The target was 50S ribosomal protein L30e from an Altiarchaeales archaeon.

Target sequence: MKKVRDEIASIVKTGKIVIGSKRVKKALLSGNIKFAIISRNCPNEIKEDIIYYSALSKIPYKIVDEDANDLGSICGKPFSISVIGVVDTENSEIFKGMRNGKN

Starting minibinder sequence: SELEGLSPEEIKEEKKKVREEIRKDYEEKFKSKEVREKLDLILSGDVTLSEIEAAEEYMMENAEEFRQLDIESQEKLYNVIQDLKEELEAQQ

Nothing was tested at the bench, and all structures and effects on binding are a model's predictions.

## Step 1: N79D

N79D, in binder helix 5, was predicted to be beneficial. The starting design had no reliable placement on the target, whereas D79 packed against target K22 and formed a salt bridge with target R23. Replacing a neutral amide with a carboxylate beside these basic residues probably helped anchor the helix. This design became the baseline.

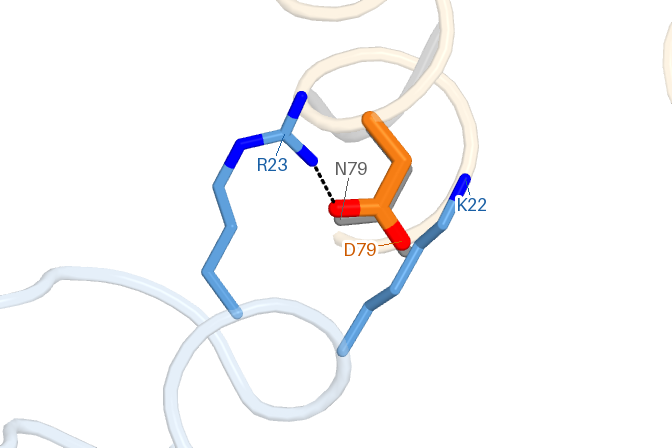
N79D beside target K22 and R23, with the old side chain in gray, the new one in orange and target residues in blue. The close-ups each come from a single predicted structure, whose polar contacts are dashed; the text goes by what most predictions agree on, which may be fewer bonds.

## Step 2: R67A/L77F

Predicted affinity decreased with R67A/L77F, and the binder could no longer be placed with confidence. From helix 4, R67 had packed on target G72, P78 and F79 and hydrogen-bonded to target S73 and the K77 backbone. Binder L77, in helix 5, had rested on target F79. Alanine cannot supply arginine's reach or side-chain hydrogen bonds, and phenylalanine may have crowded the leucine's site, but neither swap was tested alone. Both were dropped.

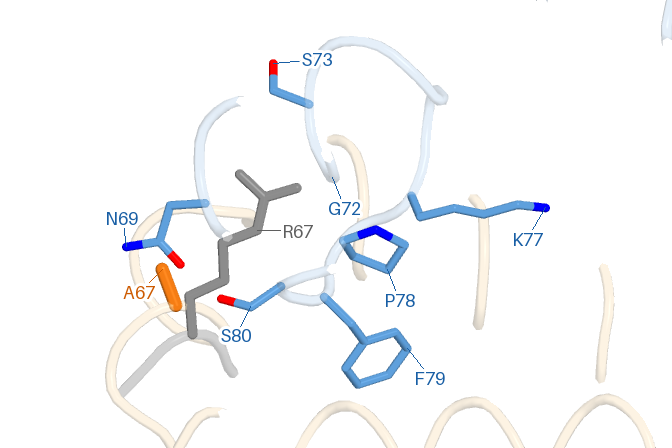
R67A with target residues including G72, S73, K77, P78 and F79.

## Step 3: A63S

A63S, in helix 4, was predicted to be neutral. The alanine had packed on target P78, which the serine only grazed, while binder R67 picked up a contact with target N69. A hydroxyl offers little to a proline ring, and the alanine's contact was apparently a minor one. The baseline stood.

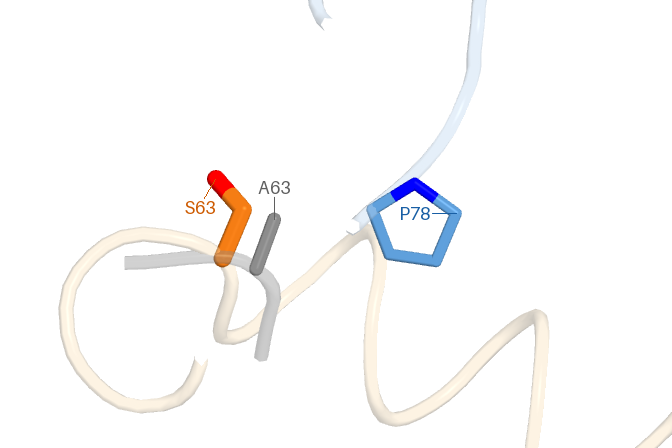
A63S next to target P78.

## Step 4: A63K/Q82E

The pair A63K/Q82E gave a predicted gain and was carried forward. Binder K63 lay against target P78 as the alanine had, and E82, in helix 5, kept the glutamine's packing on target R23. Binder R67 again reached target N69, though it had also done so in the neutral step 3. The contacts therefore explained little. Extra negative charge near R23 may have helped, as may lysine's longer aliphatic stem beside the proline.

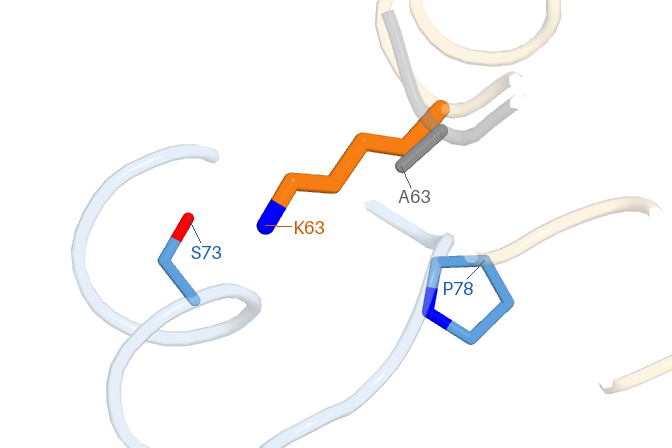
A63K with target S73 and P78.

## Step 5: M59A/E75D/E89R

With M59A/E75D/E89R, predicted affinity increased. In helix 3, the smaller A59 still packed on target P78 and F79. In helix 5, E75 had hydrogen-bonded to target S21 and S82, including the S82 backbone; the shorter D75 kept the bond to S21, gave up S82 and packed on target I46. Position 89 had no lasting target contact before or after.

Binder F66 also gained packing on target F79 as binder Y78 lost it. Shorter side chains may have let the helices settle differently, although no single swap could be credited. All three entered the baseline.

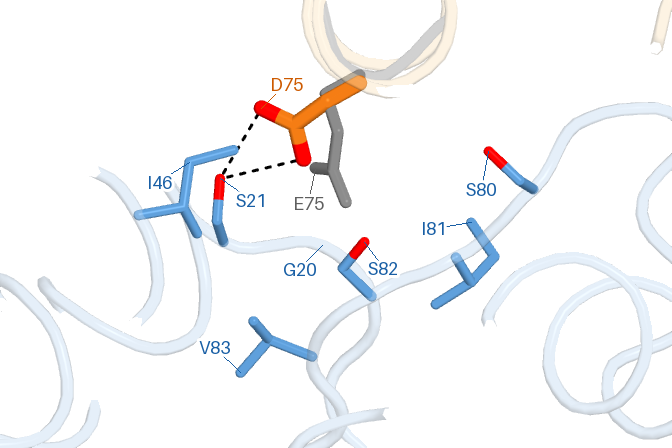
E75D among target residues including S21, I46 and S82.

## Step 6: F66N/Y78I

F66N/Y78I brought a large predicted loss and was discarded. F66, in helix 4, had packed on target F79, but asparagine merely brushed target P78. Y78, in helix 5, had spanned target I19, G20, K77 and I81; isoleucine kept I19 and I81 and added F79, but missed G20 and K77.

Binder A59 and R67 lost contact with target F79 and N69, respectively, and binder D79 lost its salt bridge to target R23. New contacts, including a salt bridge from binder E56 to target K77, did not compensate. Removing both aromatic rings probably left this largely nonpolar surface poorly covered.

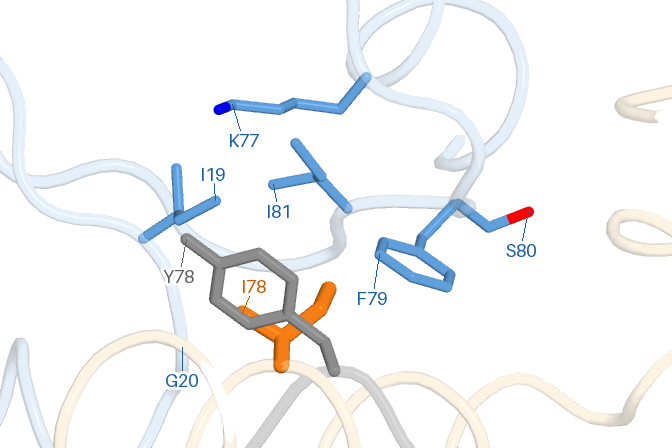
Y78I with target residues including I19, G20, K77, F79 and I81.

## Step 7: L77F/Y78Q/E86F

The L77F/Y78Q/E86F variant, changed only in helix 5, was expected to be a much weaker binder. Binder F77 packed on target F79 as leucine had. Q78 touched target I19 and F79 but lost the tyrosine's contacts with G20, K77 and I81. Binder F86 could not replace the glutamate's salt bridge to target R23, and the bridge from binder D79 disappeared too.

Binder E82 paired with target K77, among other shifts, but the reduced ring coverage and charge pairing at R23 plausibly mattered more. The baseline was retained.

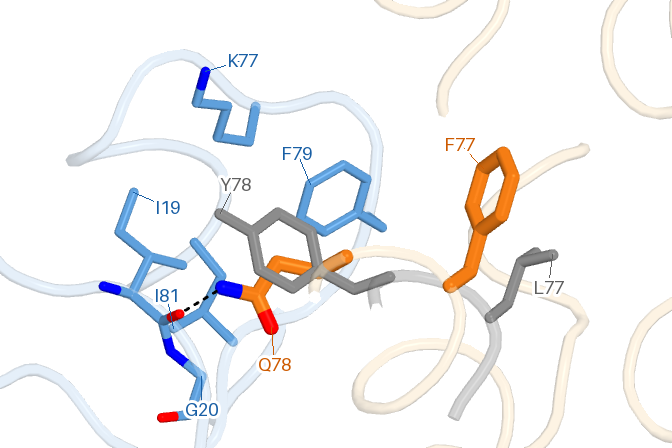
Y78Q and L77F with target I19, G20, K77, F79 and I81.

## Step 8: A59V/K63L/Y78S

A59V/K63L/Y78S was predicted to be strongly deleterious, and no dependable binding mode remained. In the baseline, binder A59 sat against target P78 and F79, while binder K63 only skimmed target S73 and P78. Serine is far too small to cover the surface under binder Y78, making that swap a likely contributor, although branched side chains at 59 and 63 may also have fitted poorly. None was kept.

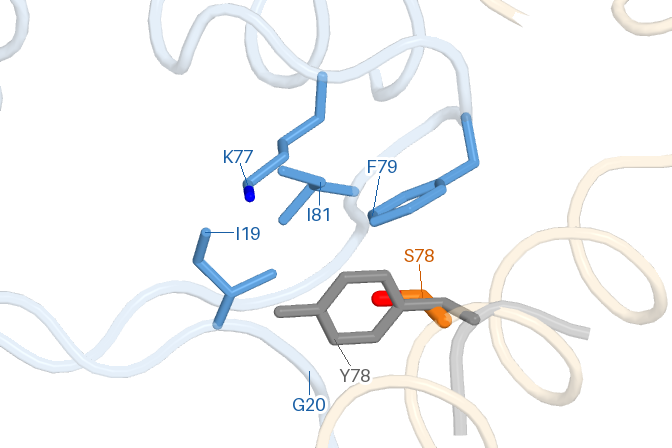
Y78S with target I19, G20, K77, F79 and I81.

## Step 9: A59Y/D79M/E86D

Predicted affinity decreased sharply with A59Y/D79M/E86D, which also left the binder's placement uncertain. Binder D79 and E86 had both formed salt bridges with target R23. Methionine removed one charge, and aspartate shortened the other's reach. Tyrosine at binder position 59 added a bulky ring beside target P78 and F79, though size alone was a doubtful explanation, since methionine had fitted there. The baseline did not change.

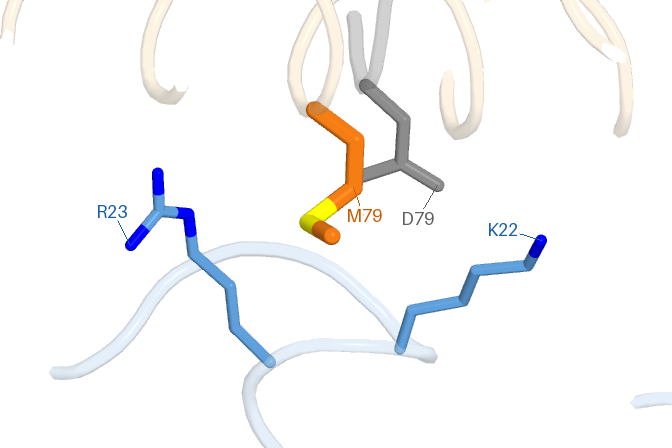
D79M beside target K22 and R23.

## Step 10: R67K/E82Q

A predicted loss followed R67K/E82Q, so neither swap was adopted. Binder K67 kept the packing on target N69 but lacked arginine's hydrogen bond to target S73. Binder Q82 still packed on target R23, now without a complementary charge, and binder Y78 slipped off target G20. The result fitted a preference for arginine's broad hydrogen-bonding group at 67, for an acid at 82, or for both.

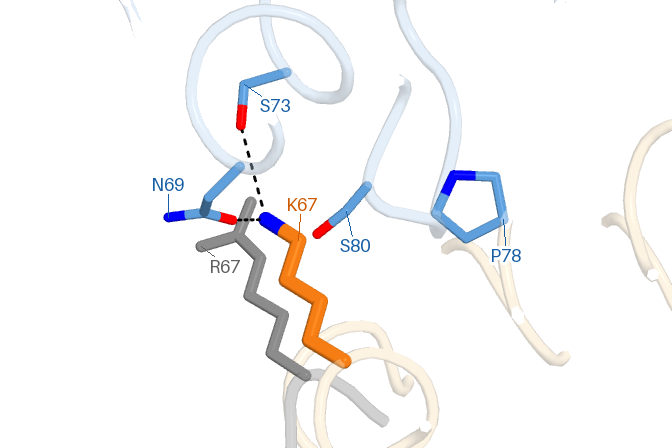
R67K with target N69, S73, P78 and S80.

## Step 11: E2D

E2D, in the binder's N-terminal loop, left predicted affinity essentially unchanged. The glutamate had no persistent target contact, and the aspartate made only glancing contact with target K22. Keeping the same charge at the fringe of the interface presumably altered little. The baseline kept E2.

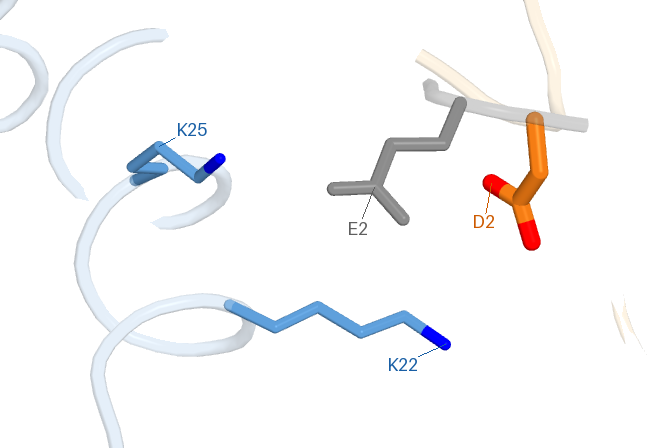
E2D near target K22 and K25.

## Step 12: S1T/D83S/E86S

S1T/D83S/E86S caused a large predicted loss and was set aside. In helix 5, D83 had formed salt bridges with target K22 and R23, and E86 with R23; neither serine held a target contact. At the binder's N terminus, threonine lost only a faint touch on target K26.

Binder D79 gained packing on R23, but binder D75 left target I46 and binder Y78 left target G20 and I81. The missing acids were the likeliest cause, and may have helped seat the rest of the helix.

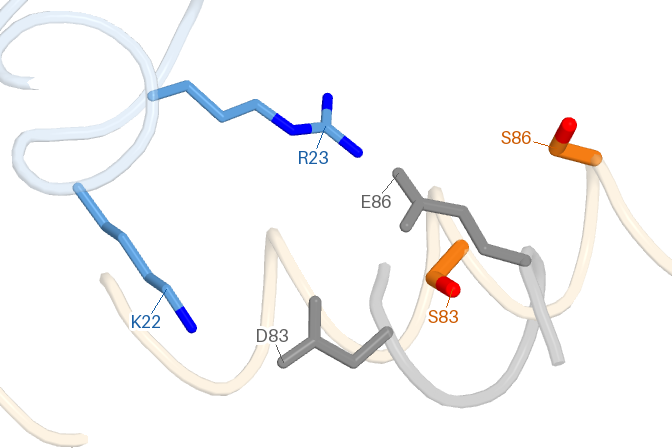
D83S and E86S opposite target K22 and R23.

## Step 13: F66Y

The single swap F66Y was predicted to be neutral. Tyrosine packed on target F79 as phenylalanine had, while binder Q74 gained contact with that residue and binder A59 lost it. Either aromatic ring seemed to serve, with no evident benefit from the hydroxyl. F66 stayed in the baseline.

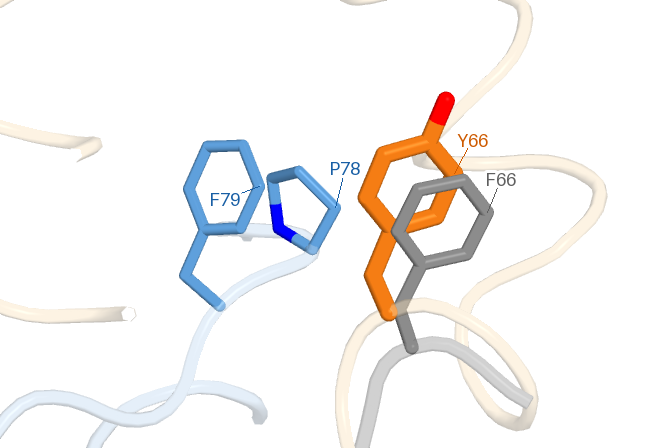
F66Y with target P78 and F79.

## Step 14: E28K/D40E/E72S

E28K/D40E/E72S was expected to be a stronger binder and became the baseline. Positions 28 and 40, in helices 1 and 2, made no sustained target contact before or after. In helix 5, E72 had packed on target P43, whereas serine lightly touched P43 and I46. Binder Y78 regained packing on target F79. Removing an acid near target E45 may have eased repulsion, but the contacts did not establish the cause.

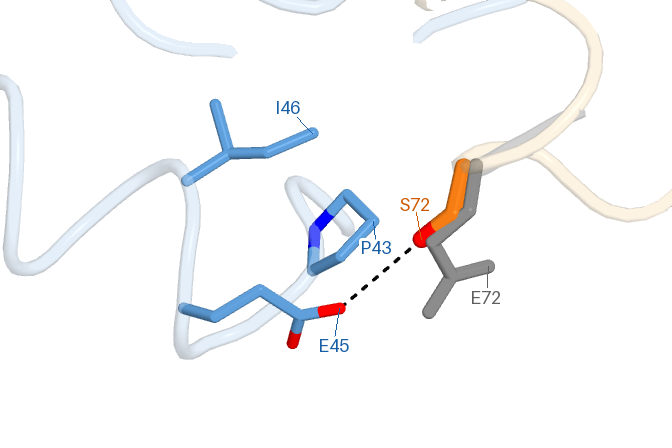
E72S with target P43, E45 and I46.

## Step 15: E2D/V47Y

For E2D/V47Y, predicted affinity decreased steeply, and the pair was rejected. Both positions lay in binder loops and had no regular contact with the target in either design, so contacts offered no explanation. E2D had been neutral on an earlier baseline, which cast suspicion on V47Y, perhaps through an effect on the binder's own fold.

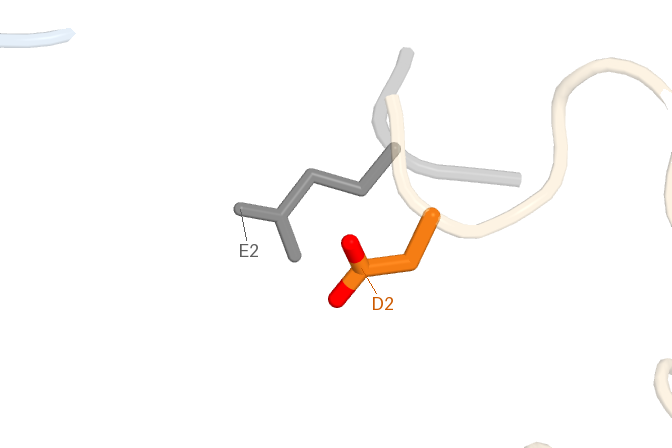
E2D, with no target residue close enough to be drawn.

## Step 16: A59S/F66E/D75E

A59S/F66E/D75E was predicted to be highly deleterious, with no convincing placement on the target. Binder A59 and F66 had packed on the target's P78–F79 loop, and binder D75 had engaged target S21 and I46. Earlier baselines had accommodated glutamate at 75, so the likelier problem was putting a hydroxyl and a charge against the nonpolar loop. The swaps were not carried forward.

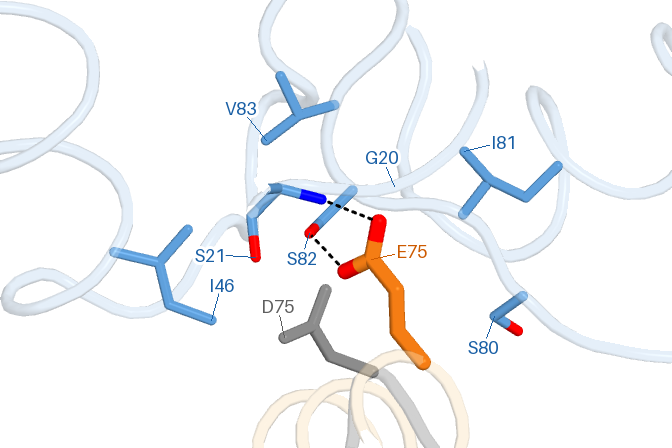
D75E among target residues including S21, I46 and S82.

## Step 17: L3Y/E65Y/S72W

Predicted affinity increased with L3Y/E65Y/S72W, and all three swaps were kept. Position 3, in the N-terminal loop, and position 65, in helix 4, remained without stable target contacts. Where serine had barely reached, binder W72 packed on target P43 and I46 and hydrogen-bonded to target E45. An indole suits such a site, offering a broad nonpolar face and an NH donor, so it was the most plausible contributor, though it was not tested alone.

Binder R67 traded packing on target N69 for F79, and binder Q74 packed on target S80. The salt bridge between binder D79 and target R23 was lost.

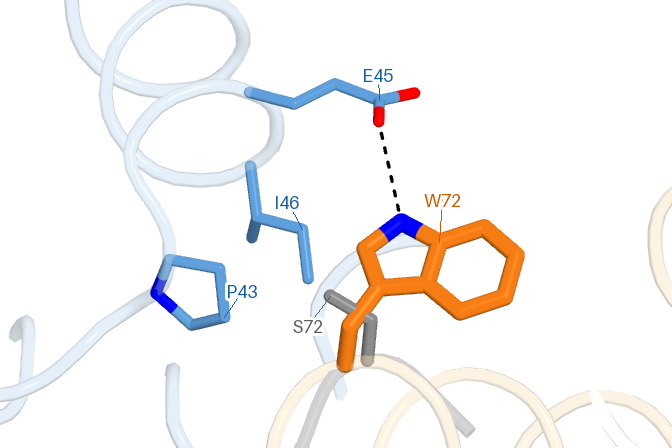
S72W with target P43, E45 and I46.

## The final design and the target's preferences

The step 17 design was the best overall, with a confidently modelled interface and far higher predicted affinity than the start.

Final sequence: SEYEGLSPEEIKEEKKKVREEIRKDYEKKFKSKEVREKLELILSGDVTLSEIEAAEEYAMENKEYFRQLDIWSQDKLYDVIEDLKEELRAQQ

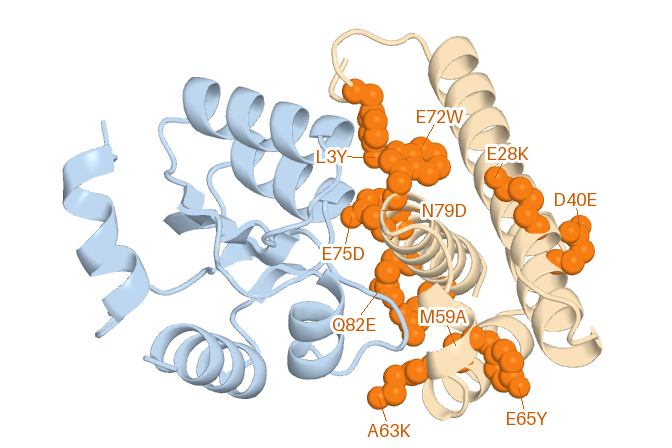
The final complex, with the target in pale blue, the binder in pale orange and side chains that differ from the start as orange spheres.

The predictions favored acids along binder helix 5, facing target K22 and R23. Binder D83 formed salt bridges with both and E86 with R23, while D79 packed on K22 and E82 on R23. Of these, only D79 had its predicted benefit shown by a lone swap.

Around the target's P78–F79 loop, the predictions favored nonpolar packing from binder A59, M60, L77, I81 and the stem of K63, with phenylalanine or tyrosine at 66. They also favored arginine at 67, which hydrogen-bonded to the backbone of target K77 and P78, and tyrosine at 78, which covered target I19, G20, K77, F79 and I81. Near target P43, binder I71 and W72 supplied further packing. Binder W72, Q74 and D75 hydrogen-bonded to target E45, S80 and S21, respectively.

Most evidence came from combined swaps, so the cautions apply to patterns more than to single residues. The predictions disfavored stripping acids from the face opposite K22 and R23, replacing binder R67 or Y78, putting small polar or charged side chains at 66, and probably adding bulk at binder loop position 47, even though it made no steady contact with the target.